# Mutations in an antibody Fv designed against a Taibaiella TonB family protein

Target sequence (possibly one domain of the protein): MKRILLFLLLTGTCYAAPAQQATSAVQREVLTTAEQMPEFPGGNAALYKFLKKNIKYPKKARREKTEGKLVVRFVVEPDGSLSNPVVVDKVGNGCEEELLRVIRKMPRWNPGREQGAFVAVYYTLPISFSF

Starting Fv sequence: VH: EVKLHQSGAELVNPGASVKISCKAPGYDFTMYAIEWVKQRPGHGLEWIGEIAPLTGRTNYNEKFKDKATFTADTSSNTAYMQLSSLTSDDSAVYYCAKGLFHYWGQGTTVTVSS VL: DIELTQSPSSMYASLGERVTITCKASQDINKHLNWFQQKPGKSPKTLIYHSTKLMDGVPSRFSGSGSGQDYSLIISSLEFEDMGIYYCLQNKKKPYTFGGGTKLELK

The predicted pose of the binder on its target:
Amino acid sequence: MKRILLFLLLTGTCYAAPAQQATSAVQREVLTTAEQMPEFPGGNAALYKFLKKNIKYPKKARREKTEGKLVVRFVVEPDGSLSNPVVVDKVGNGCEEELLRVIRKMPRWNPGREQGAFVAVYYTLPISFSF
Amino acid sequence: EVKLHQSGAELVNPGASVKISCKAPGYDFTMYAIEWVKQRPGHGLEWIGEIAPLTGRTNYNEKFKDKATFTADTSSNTAYMQLSSLTSDDSAVYYCAKGLFHYWGQGTTVTVSS
Amino acid sequence: DIELTQSPSSMYASLGERVTITCKASQDINKHLNWFQQKPGKSPKTLIYHSTKLMDGVPSRFSGSGSGQDYSLIISSLEFEDMGIYYCLQNKKKPYTFGGGTKLELK
Repeated sequence: MKRILLFLLLTGTCYAAPAQQATSAVQREVLTTAEQMPEFPGGNAALYKFLKKNIKYPKKARREKTEGKLVVRFVVEPDGSLSNPVVVDKVGNGCEEELLRVIRKMPRWNPGREQGAFVAVYYTLPISFSF
Repeated sequence: EVKLHQSGAELVNPGASVKISCKAPGYDFTMYAIEWVKQRPGHGLEWIGEIAPLTGRTNYNEKFKDKATFTADTSSNTAYMQLSSLTSDDSAVYYCAKGLFHYWGQGTTVTVSS
Repeated sequence: DIELTQSPSSMYASLGERVTITCKASQDINKHLNWFQQKPGKSPKTLIYHSTKLMDGVPSRFSGSGSGQDYSLIISSLEFEDMGIYYCLQNKKKPYTFGGGTKLELK
């Protein structure tokens, strides 16, 4: 269907239809995009500073010289808490466990907003482990 | 129906404080930030800041950081702005707004006497 | 801070005329722009959010357009109740900022 047309009227589905339904909070799934995306307090610069300070190269990964790109997706909830982390791309040798540990230490995020409301939004966090 | 109801007009002495209320019934109060705005002839509209009612998180415009203090009471669906150390420059109409300015309150006029 | 420059600051227009009011941002705000109307003694009323989306209950003669730094509010056929002051507002980046307003009066 034409994206512009149905975008206005779209609706009757979980994504879709979006925009109008008074029951939206109850019926909405976690969004992949929103008018304002969720943000770590202080923005991306603060996020990567936090990660650099708190991530420790796992002992096994250092010993085995494990390198790679680790990707974890989690939900930023309307209250800024983080939930349901899922490892999307593995590295192994303790890297996933270490990133998940650091994610649990994060402060509340600034939540996403859709039509002004705080909403749940997926966030995808890539981290490279390298020497 | 979403309606933001603000407290009534205030006539106050210089140096005093005033607390403006913004009652926001008819929706889940915790799902939206409350924005505060100052309007004065010749100075346009200025964003004072916002509060997230569930967590109490605030964001202040740096210009107003030492002037305004936000609170919210989720049990009464009411947000508050206190203005301190009032001067004639604080005489204005003050608005609350919901949802990145989708809905606005009726305004509260503050007049600081001489 | 992101500055918004509205044009014109005031204007006269006739009933039925097409009216265009513009708002230019000092940097890309990616459609994070609202338009609202204010009449004397009345609450501000948001008409348009996210550059182009009409608030519920706003007459279809109102529309918005624009992206990046350049935005417009259009009234396709002016009616008597459309008199008032129109403001733009960006909500892309804090501090949120407002245009200077456009006063719209009937001839």

The site lies in loops of the target, chiefly E35 and Q36 and the stretch from R113 to F118, with D79, R108 and N110 at the margin. Numbering is sequential along each chain, antibody residues are marked heavy-chain or light-chain, and unmarked residues are the target's. Every structure and every effect on binding described here comes from computation rather than measurement.

In the starting model, heavy-chain residues 31 to 33 lie along G116, A117 and F118, and heavy-chain A52 also meets F118. R113 forms salt bridges with heavy-chain E35 and heavy-chain E50 and has heavy-chain L100 against it. Q115 contacts heavy-chain H102 and light-chain Y49, while the light-chain loops reach the target's E35 and Q36.

1. The first mutant combines heavy-chain T30V, in CDR-H1, with light-chain Y49G, in the framework. The threonine only grazes F118, whereas the tyrosine rests against Q115 and hydrogen-bonds to it. The mutant is predicted to bind far worse than the starting design, and neither mutation is kept. No reliable pose emerges, so new contacts cannot be read. Glycine removes both the ring and the hydroxyl that serve Q115, which makes it the likelier cause, although the two mutations are not tested separately.

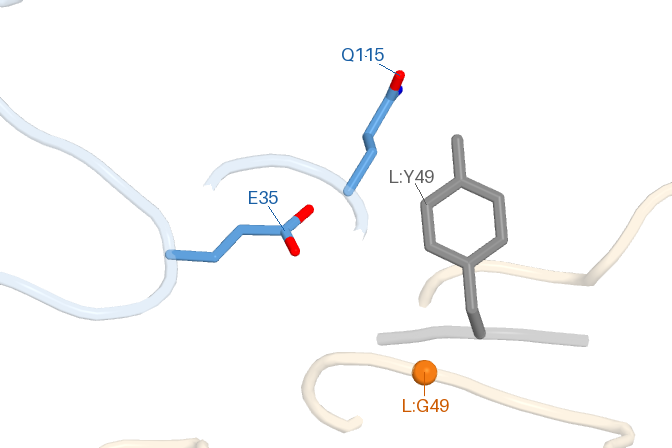
Light-chain Y49G with target E35 and Q115, showing the old side chain in gray, the new one in orange and the target's residues in blue. In every panel, a dashed line is a polar contact in that particular model; the description keeps to bonds found in a majority of the models.

2. Light-chain D56N turns an acid into its neutral amide at a CDR-L2 position with no lasting target contact. Predicted binding is about the same, and the starting design stays. The asparagine finds no steady partner either. Elsewhere, the model loses the hydrogen bond from light-chain Y49 to Q115 and the contact of light-chain H50 with target E35, at no evident cost.

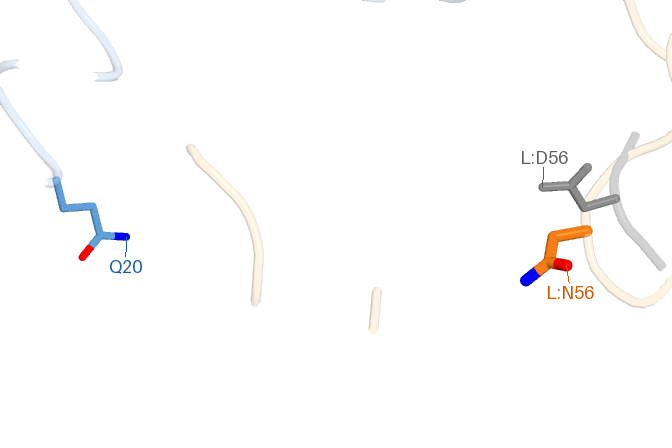
Light-chain D56N with target Q20.

3. Heavy-chain Y32S replaces the CDR-H1 tyrosine that lies against G116 and A117. The mutation is expected to hurt and is dropped. The model cannot place this Fv with confidence. Glycine and alanine leave the target's backbone accessible, and a broad aromatic ring probably covers such a surface in a way that a short serine cannot.

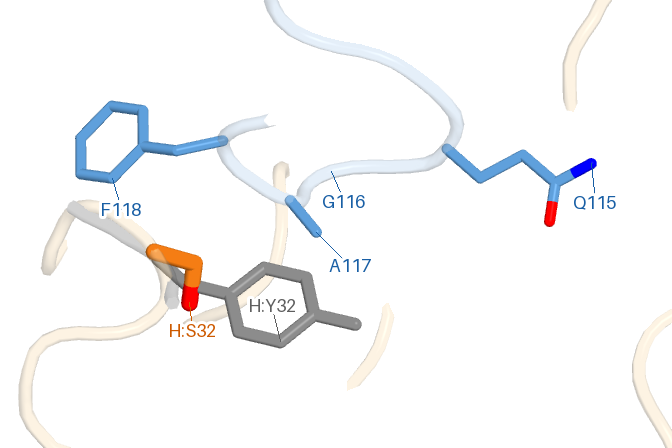
Heavy-chain Y32S with target Q115, G116, A117 and F118.

4. Heavy-chain L54F and heavy-chain L100W exchange leucines for aromatic residues. The first leucine, in CDR-H2, just brushes D79, and the second, in CDR-H3, nestles against Q36, R113 and G116. The modelled interface deteriorates sharply, and the pair is discarded. There is no dependable pose to inspect. Tryptophan may be too large for the space among those target residues, but a contribution from the phenylalanine cannot be excluded.

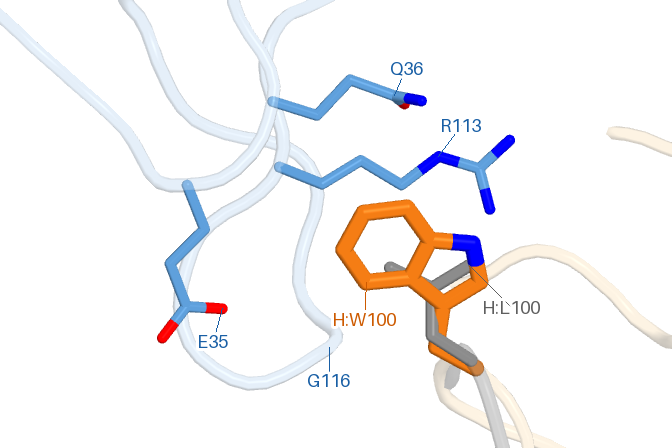
Heavy-chain L100W with target E35, Q36, R113 and G116.

5. Light-chain D56S puts a small hydroxyl side chain in place of the CDR-L2 aspartate, which has no regular partner on the target. The prediction hardly moves, so the aspartate stays. Serine also makes no lasting contact, although heavy-chain R57 now lies against R108 and hydrogen-bonds to its backbone. Taken with the asparagine mutant, this suggests that the charge at light-chain 56 matters little.

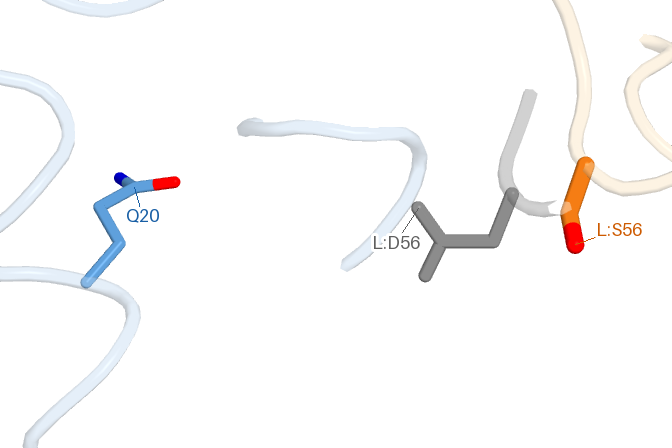
Light-chain D56S with target Q20.

6. Heavy-chain G99H adds a side chain in CDR-H3, where the glycine makes only glancing contact with Q115 and G116. This mutant is predicted to bind far worse and is set aside. Its position on the target is uncertain. A residue with little contact can still matter: glycine may leave room for the target loop to approach, or allow a CDR-H3 backbone shape that histidine disfavors.

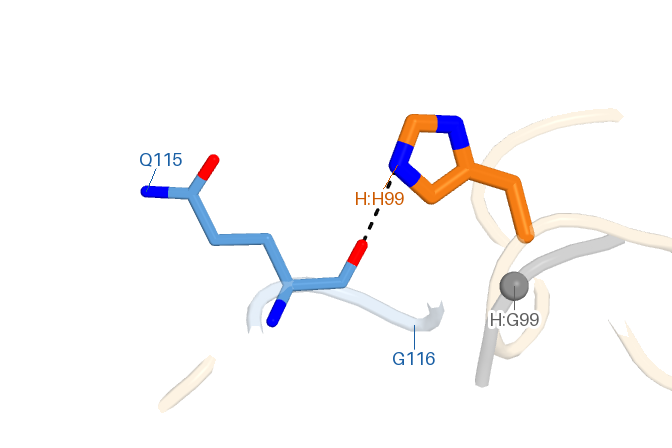
Heavy-chain G99H with target Q115 and G116.

7. Heavy-chain M31I is paired with light-chain Y96F. The methionine, in CDR-H1, hydrogen-bonds backbone to backbone with F118, and the tyrosine, in CDR-L3, lightly touches Q36 and R113. Together the mutations are expected to hurt, and neither is carried forward. The model gives no trustworthy pose. Isoleucine branches close to the backbone and might disturb the pairing with F118, while phenylalanine removes a hydroxyl near polar target residues. This mutant cannot distinguish the two effects.

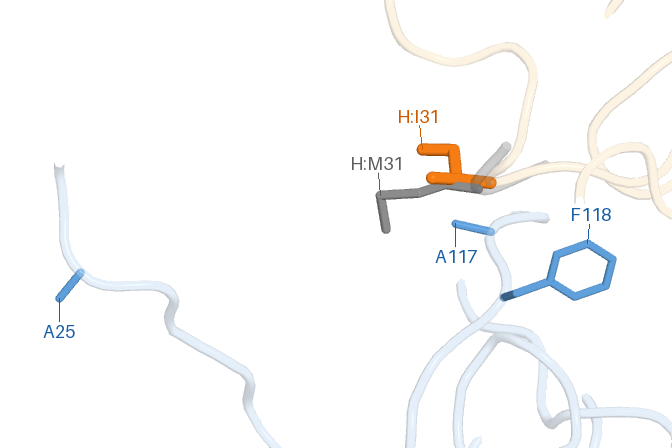
Heavy-chain M31I with target A25, A117 and F118.

8. Heavy-chain A33Q lengthens the CDR-H1 alanine that sits against F118. Predicted binding falls steeply, and the alanine is retained. The Fv no longer settles into a clear pose. A methyl group suits close contact with a phenyl ring, and the longer, polar glutamine probably crowds it.

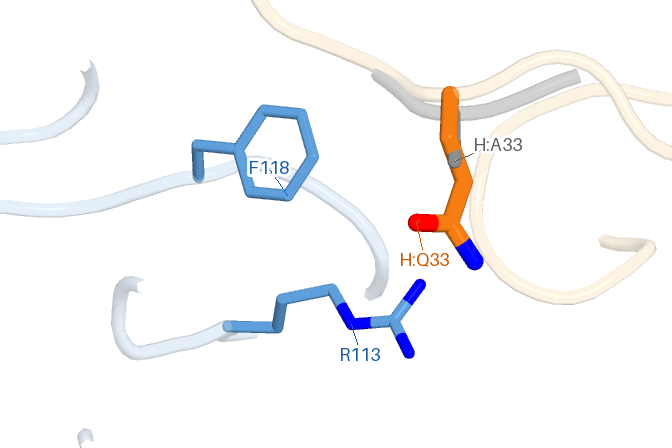
Heavy-chain A33Q with target R113 and F118.

9. This mutant carries heavy-chain Y32N and light-chain K94Q. The tyrosine covers G116 and A117, and the lysine, in CDR-L3, holds its positive charge near that of R113. The modelled interface deteriorates, leaving the starting design as the best design so far. The new contacts cannot be assigned reliably. As with serine at heavy-chain 32, loss of the ring is a plausible cause, and it could mask any benefit from neutralizing the lysine.

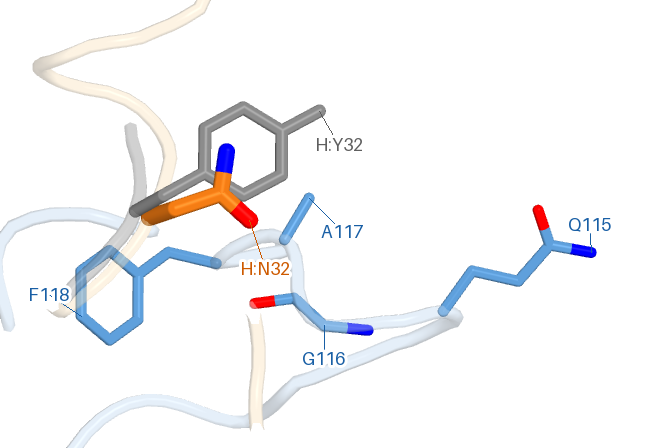
Heavy-chain Y32N with target Q115, G116, A117 and F118.

10. Heavy-chain M31K and light-chain N91H both alter residues that hydrogen-bond through their backbones, the methionine to F118 and the CDR-L3 asparagine to Q36. The mutant is predicted to bind better and becomes the best design so far, with both mutations carried forward. Lysine and histidine keep the same backbone bonds. The contacts therefore do not explain the gain, and neither mutation can be credited alone.

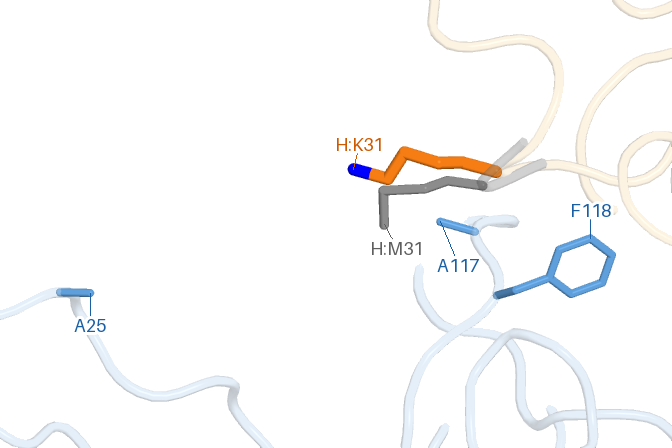
Heavy-chain M31K with target A25, A117 and F118.

11. Heavy-chain T30S removes a methyl group from the CDR-H1 threonine at the fringe of F118. Relative to the best design so far, the mutation is expected to hurt, and it is not kept. Serine makes the same faint contact, so the interface offers no clear explanation. The branched threonine may help to hold the loop in shape.

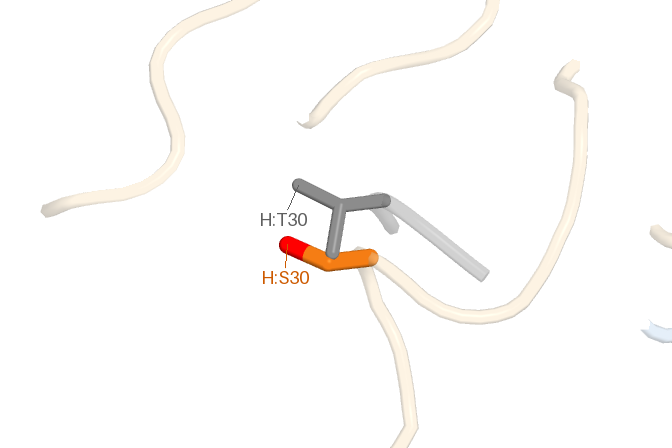
Heavy-chain T30S, with no target residue close enough to be drawn.

12. Light-chain K94Y puts a neutral aromatic residue in place of the CDR-L3 lysine beside the like-charged R113. The modelled interface improves greatly, making this the best design so far. The tyrosine hydrogen-bonds to R113. Contacts around Q36 also shift: light-chain H32 now rests against it and light-chain H91 gains a further hydrogen bond to it, while light-chain Y96 loses its own. The likely reason for the gain is that a repulsive neighbor of the arginine becomes a bonding partner, perhaps helped by the rearrangement at Q36.

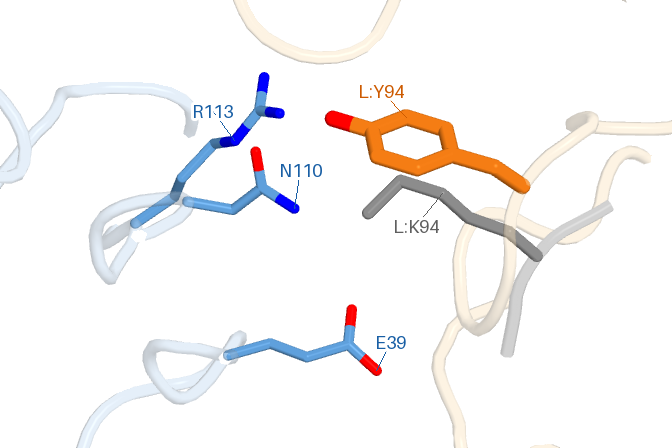
Light-chain K94Y with target E39, N110 and R113.

13. Light-chain H91P replaces the histidine that now hydrogen-bonds to Q36 through both backbone and side chain. The mutant is predicted to bind worse, so histidine stays. Proline preserves the backbone bond but has no polar side chain to offer the glutamine's amide. That loss probably contributes, and proline's rigid ring may also strain CDR-L3.

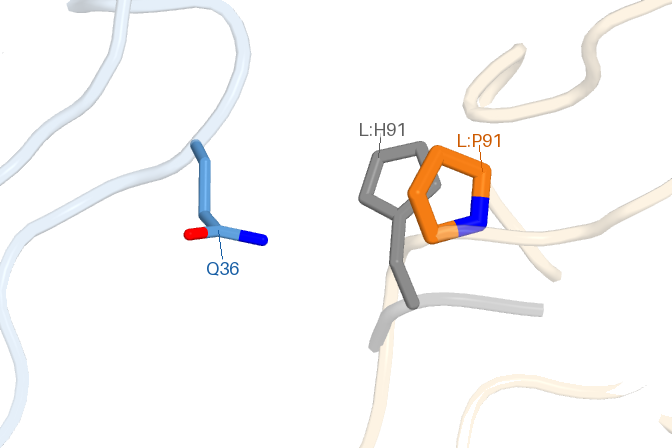
Light-chain H91P with target Q36.

14. Light-chain Y96F, this time alone, removes the hydroxyl from a tyrosine that hydrogen-bonds to R113 in the best design so far. Predicted binding is essentially unchanged, and the tyrosine is retained. Phenylalanine has no persistent contact with the target. The bond appears dispensable here, possibly because R113 has other partners, including light-chain Y94. This also hints that heavy-chain M31I is the costlier mutation in mutant 7, though the backgrounds differ.

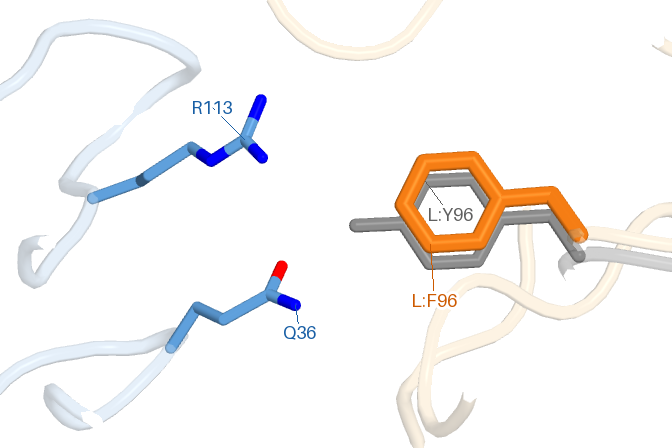
Light-chain Y96F with target Q36 and R113.

15. Heavy-chain G99I introduces a branched hydrophobic side chain at the CDR-H3 glycine, which now just skims G116. The mutation is expected to hurt badly and is dropped. No convincing pose is found. Histidine and isoleucine differ in chemistry yet fare alike, which points to limited space or a need for glycine's backbone flexibility.

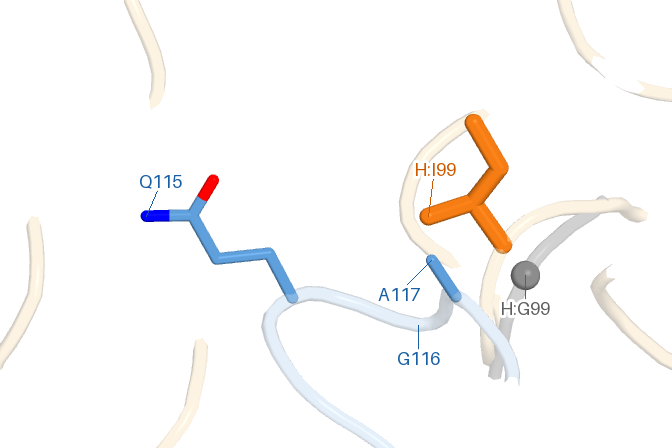
Heavy-chain G99I laid onto the earlier design's pose, with target Q115, G116 and A117.

16. Heavy-chain L100F enlarges the CDR-H3 leucine, which at this stage lies against R113 and G116. The modelled interface deteriorates severely, and leucine stays. Phenylalanine keeps those contacts and reaches Q36 as well. However, light-chain H32 loses its contact with Q36, light-chain H91 loses its side-chain bond to the same residue, and light-chain Y49 no longer rests against Q115. The ring seems to wedge the target away from the light chain, in keeping with the result for the tryptophan-containing mutant.

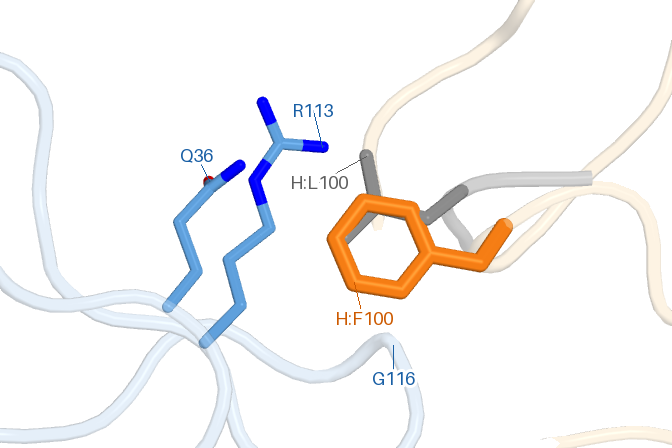
Heavy-chain L100F with target Q36, R113 and G116.

17. Heavy-chain R57S shortens a CDR-H2 arginine that hydrogen-bonds to N110. The mutant is predicted to bind better, and the mutation is kept. Serine makes no steady contact with the target, so no new bond at this position accounts for the gain. Removing a positive charge near R108, or a long side chain that is costly to immobilize, may outweigh the lost hydrogen bond.

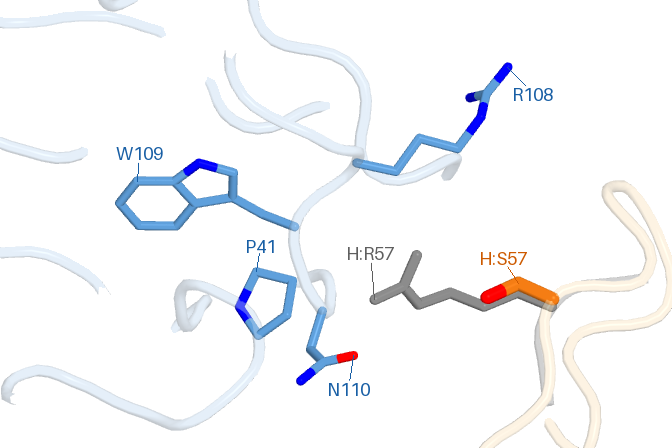
Heavy-chain R57S with target P41, R108, W109 and N110.

The best design overall is mutant 17, which carries heavy-chain M31K and R57S together with light-chain N91H and K94Y. It is predicted to bind far better than the starting design.

Final Fv sequence: VH: EVKLHQSGAELVNPGASVKISCKAPGYDFTKYAIEWVKQRPGHGLEWIGEIAPLTGSTNYNEKFKDKATFTADTSSNTAYMQLSSLTSDDSAVYYCAKGLFHYWGQGTTVTVSS VL: DIELTQSPSSMYASLGERVTITCKASQDINKHLNWFQQKPGKSPKTLIYHSTKLMDGVPSRFSGSGSGQDYSLIISSLEFEDMGIYYCLQHKKYPYTFGGGTKLELK

Its interface is modelled with confidence. R113 keeps the salt bridge to heavy-chain E50, though not the one to heavy-chain E35, and hydrogen-bonds to light-chain Y94 and light-chain Y96. Heavy-chain T55 lies against D79 and R108, and light-chain K53 forms a salt bridge with target E35.

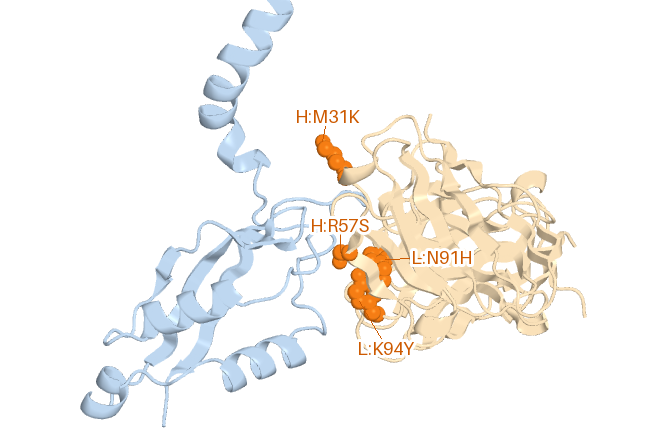
The whole final complex, with the target in pale blue, the Fv in pale orange and the side chains that differ from the start as orange spheres.

Along the target loop from Q115 to F118, the predictions favor a close fit of shape: a backbone hydrogen bond from heavy-chain 31, where lysine is accepted, an aromatic ring at heavy-chain 32 and a small alanine at heavy-chain 33. Threonine is preferred to serine at heavy-chain 30. Tyrosine at light-chain 49 looks worth keeping for Q115, although that evidence comes from a double mutant. In CDR-H3, glycine at heavy-chain 99 and leucine at heavy-chain 100 fare best.

Around R113 and Q36, the predictions favor polar partners, notably a neutral tyrosine at light-chain 94 alongside the heavy-chain acid, and histidine rather than proline at light-chain 91. Serine is preferred to arginine at heavy-chain 57, while the charge at light-chain 56 and the hydroxyl at light-chain 96 appear to matter little. The things to avoid are added bulk at heavy-chain 33, 99 or 100, loss of the ring at heavy-chain 32, and positive charge close to R113 or, more tentatively, R108.